Side-chain substitutions in a minibinder against a PemK/MazF family toxin

The target is a bacterial PemK/MazF family toxin from a type II toxin-antitoxin system. All structures and binding outcomes here are computed predictions, and none has been measured.

Target sequence: MNPKPGEVWLVDLGLAAKMRPVVIISRYDPNPPRALVIYVPVTTQYRGSAYEVVLPKFPFLQEGSVANVQGLGSIPSVRLERKLGELSDEVMFNIKQALVFALDLEVDIQQDGSPDADA

The site includes target strand residues L10, M19, R20, P21, E81, R82 and L84, together with loop residues A17, K18, T43 to Q45 and P59 to Q62. The binder, a 66-residue miniprotein, meets it with helix 1, strands 3 and 4, and the loop between those strands.

Starting binder: GKTFKVILKKYDYNKAFDVLFELVSSGKLKEGDNLIVYFEEKKSKEYIFAYYSDDMQFIVKKYKKQ

Backbone model:
């Protein structure tokens, strides 16, 4: 079971069959070296921080849901219960930016959308 | 909390989850509420119990007849 980044899954976090939705952030790998996935949880407890990304309305999430990158974790892929849906590339970009912030990374993510003016 | 009861024709745990999330996303099932999904299949008295504890967290268990 190899999910793709941006998929939203219901997962069993290992406590008394307690399940919650998470966003998969690990890259797709059809042959992963370990059966783990990296995720951020979805929560309705919005605190207005840079760790949180407001999610659009979905038929599989309670209104007001956010992705909380401060809750970043990994979980065995066997605990993925059910795919609920997928986030857009725009929402995923915001989540990745929140991860850059949360992990104190010094990255310069530039997409070359502008041809070199020397032409 | 409220208890919602739904009857499905056959064993279908995926459809039971669809019912749960439709109720949650529409705001009908809230924190503290329960969903019980029965299956009309008379050979089995299994049912699914789902409890919305809080914050998009759910306890989901299979139970057997009483």
């Amino acid at each position: 079971m190899n999910p793709k980044p941006g998929e939203v899954w219901l997962v069993d976090l290992g406590l008394a069959a307690k399940m919650r939705p998470v966003v998969i952030i690990s890259r797709y790998d059809p042959n992963p070296p370990r059966a783990l996935v990296i995720y951020v949880p979805v929560t309705t407890q919005y605190r207005g921080s840079a760790y949180e990304v407001v999610l659009p309305k979905f038929p599989f999430l309670q209104e007001g849901s956010v992705a909380n990158v401060q809750g970043l974790g990994s979980i065995p892929s066997v605990r993925l219960e059910r795919k609920l849906g997928e986030l857009s590339d725009e929402v995923m970009f915001n989540i990745k930016q929140a991860l850059v912030f949360a992990l104190d990374l010094e990255v310069d993510i530039q997409q070359d959308g502008s041809p070199d003016a020397d032409a | 909390g409220k208890t919602f009861k739904v009857i499905l024709k056959k064993y279908d745990y995926n459809k039971a989850f669809d019912v749960l999330f439709e109720l949650v996303s529409s705001g009908k099932l809230k924190e503290g509420d329960n969903l019980i999904v029965y299956f009309e299949e008379k050979k089995s008295k299994e049912y699914i119990f789902a409890y919305y504890s809080d914050d998009m967290q759910f306890i989901v268990k299979k139970y057997k007849k009483q």

Each step alters the running best, initially this starting binder, and is compared with it. Substitutions always refer to the binder.

Q: Step 1 is N14Q, in helix 1. Binder N14 hydrogen bonds to target R82 through both its backbone and its side chain. Is N14Q predicted to weaken the interaction?

A: Yes, greatly, and it is dropped. The variant has no reliable modelled placement, so its contacts are unknown. Glutamine keeps the amide but carries it one carbon farther out, which may fit poorly against R82.

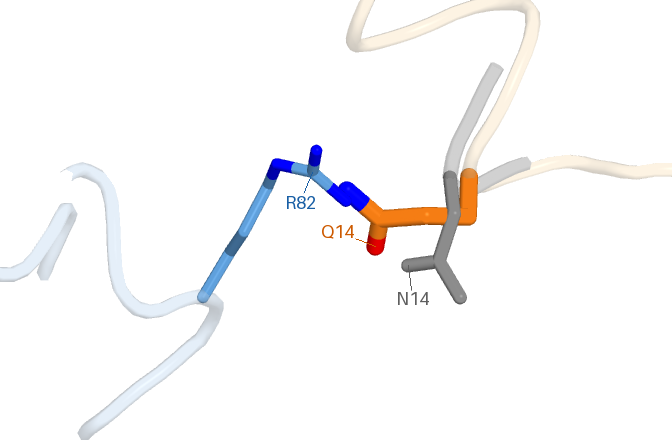
N14Q near target R82, with the variant laid onto the earlier design's pose; in all close-ups the old side chain is gray, the new one orange and target residues blue. Here and below, any dashes link polar atoms that lie close in one sampled model; the discussion ignores those that don't recur across predictions.

Q: Step 2 is I59F, in strand 4. Binder I59 only grazes target A16, A17 and K18. Would this variant be expected to outcompete the running best?

A: No, it would plausibly lose by a wide margin, and I59 stays. No dependable binding arrangement emerges. Such faint contacts do not explain the loss, though a bulky ring might disturb the strand.

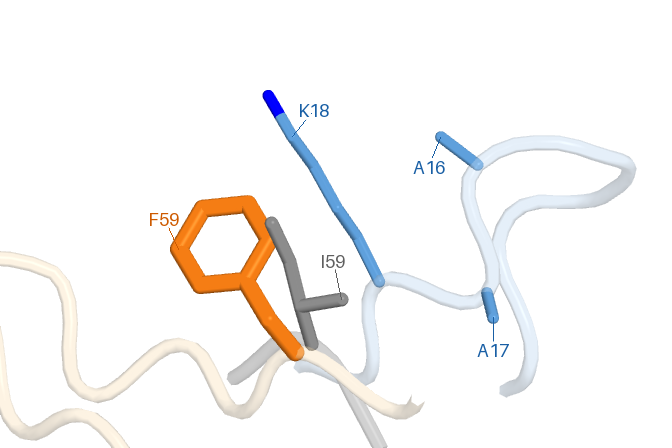
I59F with target A16, A17 and K18.

Q: Step 3 combines Y52F in strand 3 with Q57P in strand 4. Binder Y52 hydrogen bonds to target Q62, and binder Q57 rests against target K18 and R20. Is the predicted effect on affinity positive, negative or null?

A: Strongly negative, with the binder's position left uncertain, so neither is kept. Phenylalanine lacks the tyrosine hydroxyl, while proline lacks a backbone NH and tends to disrupt strands. Either or both could be responsible.

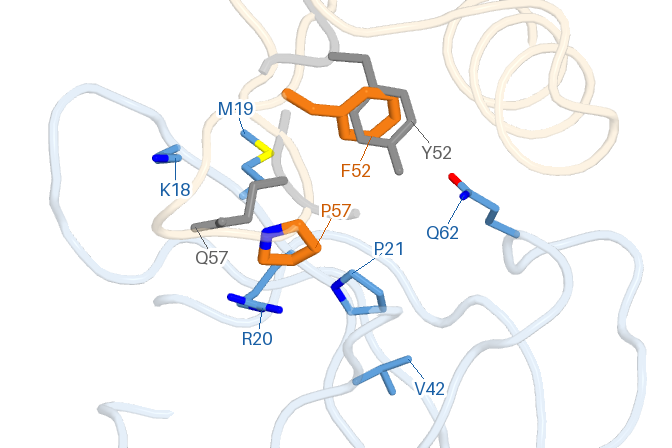
Y52F and Q57P with target K18 to P21, V42 and Q62, the variant laid onto the earlier design's pose.

Q: Step 4 is E31R, in a loop. Binder E31 makes only marginal contact with target T44. What is the expected binding outcome?

A: Probably much diminished binding, and E31 is retained. The variant cannot be placed with confidence. The old contact offers little explanation, although reversing a charge could affect the binder's own fold or its attraction to a site with several basic residues.

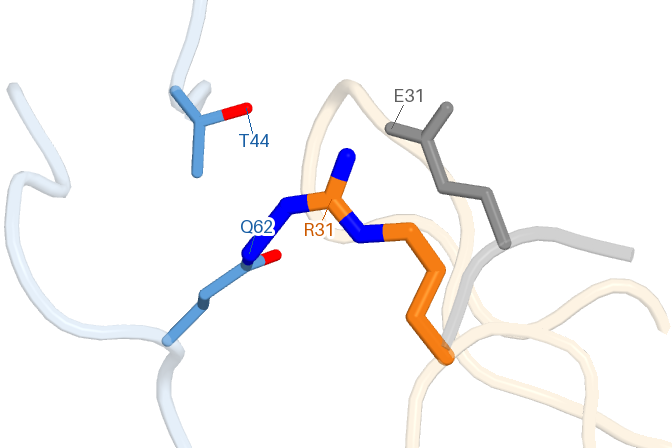
E31R with target T44 and Q62.

Q: Step 5 pairs F21L in helix 1 with Y52L in strand 3. Binder F21 lies against target L10, F60 and L84, and binder Y52 hydrogen bonds to target Q62. Is predicted binding better afterward, or not?

A: Not. It is far worse, with no trustworthy bound structure, and both are discarded. Leucine cannot make a side-chain hydrogen bond to Q62, and at 21 it reshapes a hydrophobic contact. This step cannot separate those effects.

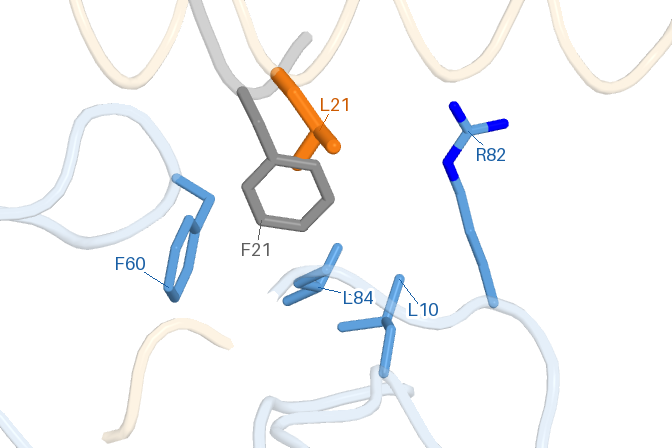
F21L with target L10, F60, R82 and L84.

Q: Step 6 is F58L, in strand 4. Binder F58 forms a backbone-to-backbone hydrogen bond with target M19. Does F58L weaken the modelled interaction?

A: Yes, severely, so F58 stays. Where the variant would sit is unclear. Leucine has the same backbone groups, so the hydrogen bond alone cannot explain this. The ring may help hold the strand in position.

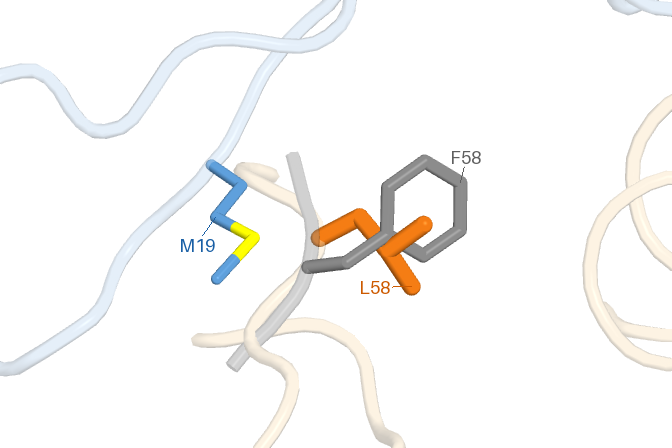
F58L beside target M19, with the variant laid onto the earlier design's pose.

Q: Step 7 is F58Y, at the same strand residue whose backbone pairs with target M19. Would this variant be predicted to outcompete the running best?

A: No, it would plausibly fall far behind, and it is set aside. It too lacks a credible placement. Tyrosine only adds a hydroxyl, so together with F58L this suggests a snug, nonpolar setting suited to phenylalanine.

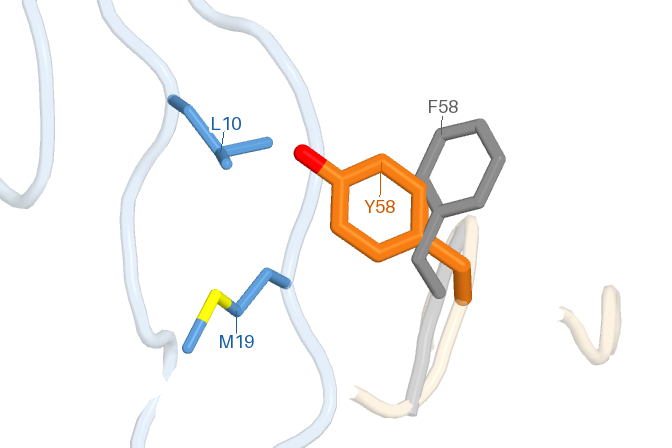
F58Y with target L10 and M19.

Q: Step 8 is F21M, in helix 1. Binder F21 sits on the hydrophobic patch formed by target L10, F60 and L84. Is the computed effect on affinity positive, negative or null?

A: Positive, and the variant becomes the running best. M21 keeps contact with F60 and L84 but not L10. Binder F17 gains packing against target E81, while binder N14 trades its side-chain hydrogen bond to target R82 for packing. Flexible methionine may let the helix settle more comfortably than a rigid ring does.

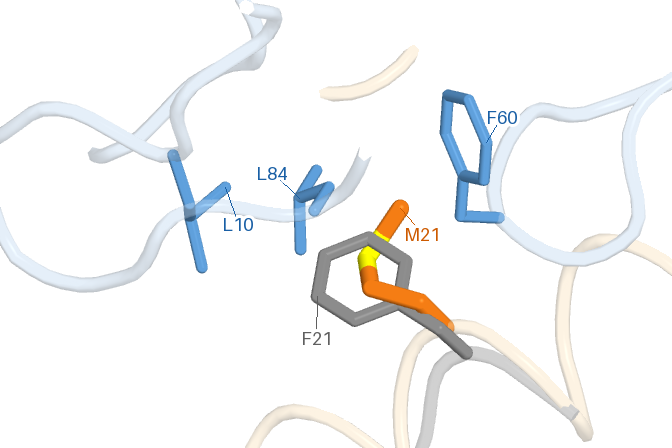
F21M with target L10, F60 and L84.

Q: Step 9 is Y52T, in strand 3, at the binder residue that hydrogen bonds to target Q62. What binding outcome is expected?

A: Probably a large loss of binding, with no well-defined complex, so Y52 remains. Threonine has a hydroxyl but is likely too short to reach Q62. Since changing 52 alone is this costly, losing tyrosine could also account for steps 3 and 5, though their other substitutions are not thereby cleared.

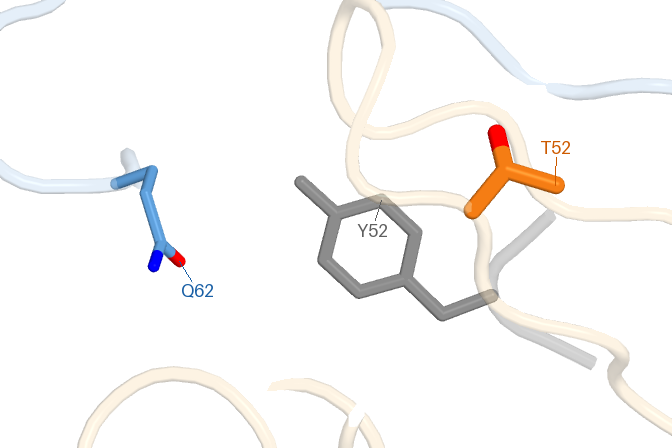
Y52T with target Q62.

Q: Step 10 is M21Y, in helix 1. Binder M21 nestles against target F60 and L84. Is modelled binding better after M21Y, or not?

A: Not. It is much worse, and M21 stays. The variant finds no convincing position on the target. Phenylalanine was accommodated here, so a ring alone is unlikely to be the trouble. The added hydroxyl may crowd the patch or be buried without a partner.

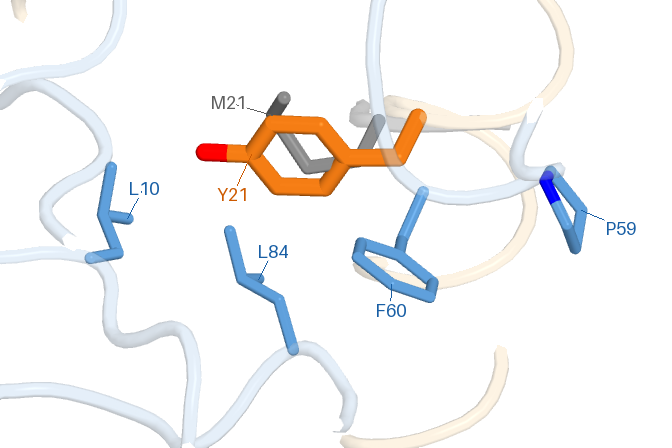
M21Y with target L10, P59, F60 and L84.

Q: Step 11 combines D54E in strand 3 with Q57E in strand 4. Binder D54 just brushes target K18, and binder Q57 leans on target K18 and R20. Is the pair predicted to weaken the interaction?

A: No, the modelled interaction tightens, and both carry forward. E57 still packs against K18 and forms a salt bridge with R20, whereas E54 has no consistent target contact. Binder V60 gains a backbone hydrogen bond with target A17. An acid beside basic residues is an appealing explanation, but neither substitution is tested alone, so the gain belongs to the pair.

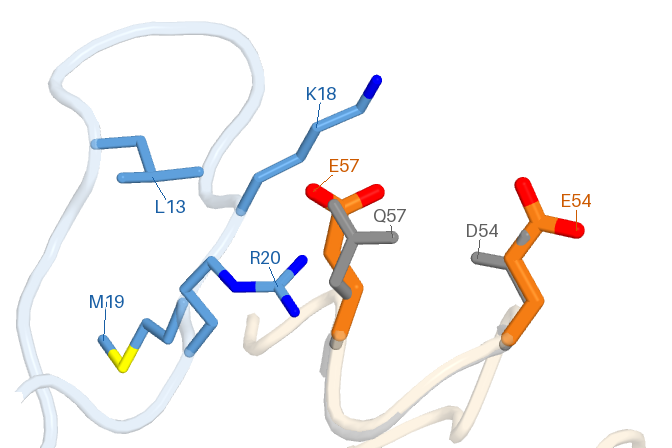
D54E and Q57E with target L13, K18, M19 and R20.

Q: Step 12 is M56W, in the loop between strands 3 and 4. Binder M56 tucks against target P21, L61 and Q62. Would the variant be expected to outcompete the running best?

A: No, it would plausibly lose badly, and M56 is kept. No reliable bound arrangement results. Tryptophan's broad, rigid rings probably cannot fit a space that slender methionine can bend into.

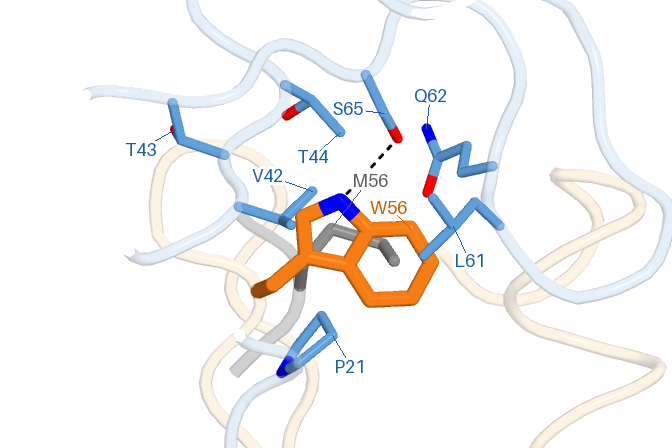
M56W with target P21, V42 to T44, L61, Q62 and S65.

Q: Step 13 revisits F58Y, now in a binder carrying M21, E54 and E57. Binder F58 still pairs its backbone with target M19. Is the predicted effect on affinity positive, negative or null?

A: Sharply negative, and it is dropped again. The placement is once more uncertain. The same result in both backgrounds supports the inference that there is no room or partner for a hydroxyl here.

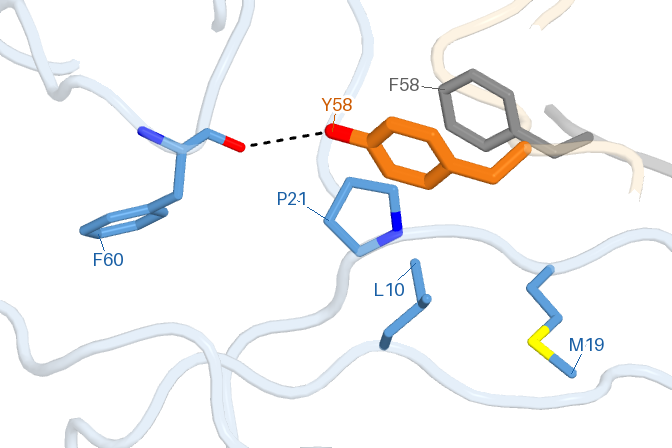
F58Y with target L10, M19, P21 and F60.

Q: Step 14 is S25G, in helix 1. Binder S25 hydrogen bonds to the backbone of target P59 and presses against P59, F60 and L61. What is the expected binding outcome?

A: Probably improved binding, and this becomes the running best. G25 only skims target P59 to Q62, and the serine hydrogen bond is gone. The contacts do not explain the gain. Removing the side chain may relieve crowding against the loop, enough to offset glycine's usual cost in a helix.

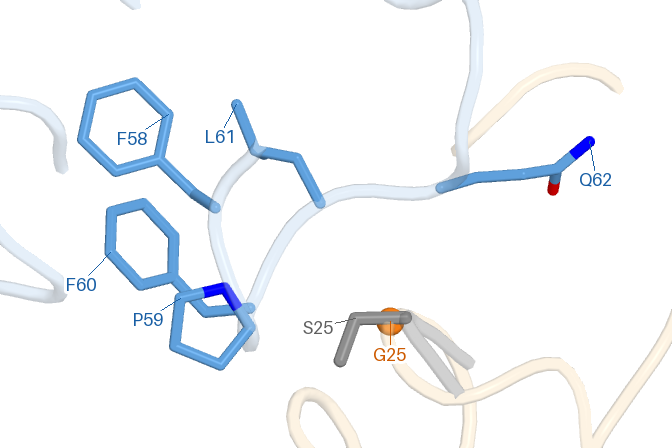
S25G with the target loop from F58 to Q62.

Q: Step 15 is F17L, in helix 1. Binder F17 contacts target L10, M19, E81 and R82. Is predicted binding better after F17L, or not?

A: Better, yes, and L17 is adopted. It keeps L10 and R82 while giving up M19 and E81. Binder M21 now reaches target L10, and binder M56 gains target T44. The smaller hydrophobic side chain may let neighboring residues seat more closely.

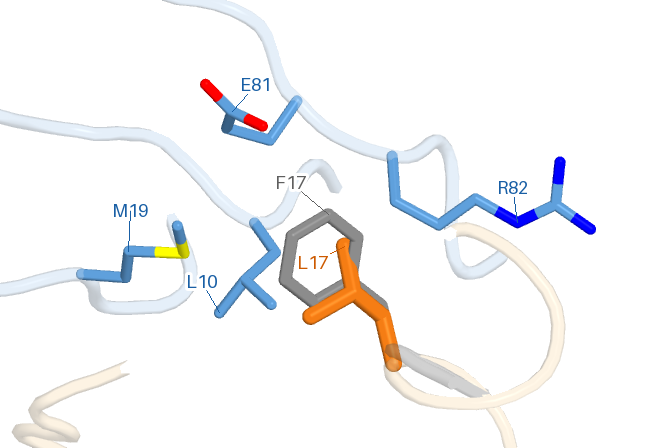
F17L with target L10, M19, E81 and R82.

Q: Step 16 is Y13R, in helix 1. Binder Y13 lightly touches target M19 and E81. Is Y13R predicted to weaken the interaction?

A: No, the modelled interaction is essentially unaffected, and the running best keeps Y13. R13 forms a salt bridge with E81, binder L17 gains contact with target M19, and binder K61 meets target A17. A salt bridge at the rim may barely repay the cost of displacing water and ordering a long side chain.

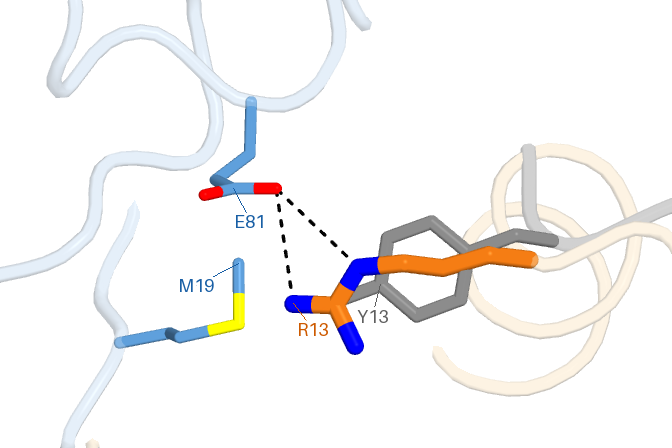
Y13R with target M19 and E81.

The best design overall comes from step 15 and carries F17L, F21M, S25G, D54E and Q57E. Its predicted binding is far better than that of the starting binder, and its interface is modelled with confidence.

Final binder: GKTFKVILKKYDYNKALDVLMELVGSGKLKEGDNLIVYFEEKKSKEYIFAYYSEDMEFIVKKYKKQ

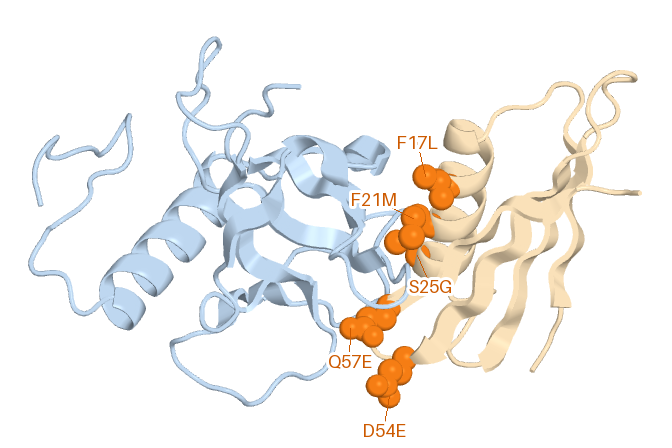
The final complex, with the target pale blue, the binder pale orange and side chains that differ from the start as orange spheres.

What does this target want from a binder? Along helix 1, the predictions favor moderately sized hydrophobic residues: leucine at 17 against target L10 and R82, and methionine at 21 against target L10, F60 and L84. They prefer glycine to serine at 25, beside the target loop, and asparagine to glutamine at 14. Binder D18 forms a salt bridge with target R82 and binder V24 rests on target Q62, though neither is varied.

In the strands and their connecting loop, the predictions favor tyrosine at 52 to reach target Q62, methionine at 56 against target P21, T44, L61 and Q62, and phenylalanine at 58, whose backbone pairs with target M19. Acidic residues appear to suit the basic part of the site. Binder E57, favored together with E54, ends up forming salt bridges with target K18 and R20. Binder D55, also never varied, forms a salt bridge with target R20 and hydrogen bonds to T43 and T44, while binder V60 covers target M19.

The predictions argue against tyrosine at 21 or 58, leucine at 58, tryptophan at 56 and giving up Y52. They also disfavor I59F and E31R, although those positions scarcely meet the target. Extra contacts are no guarantee of a predicted gain, and on helix 1 a good fit appears to matter more than a larger side chain.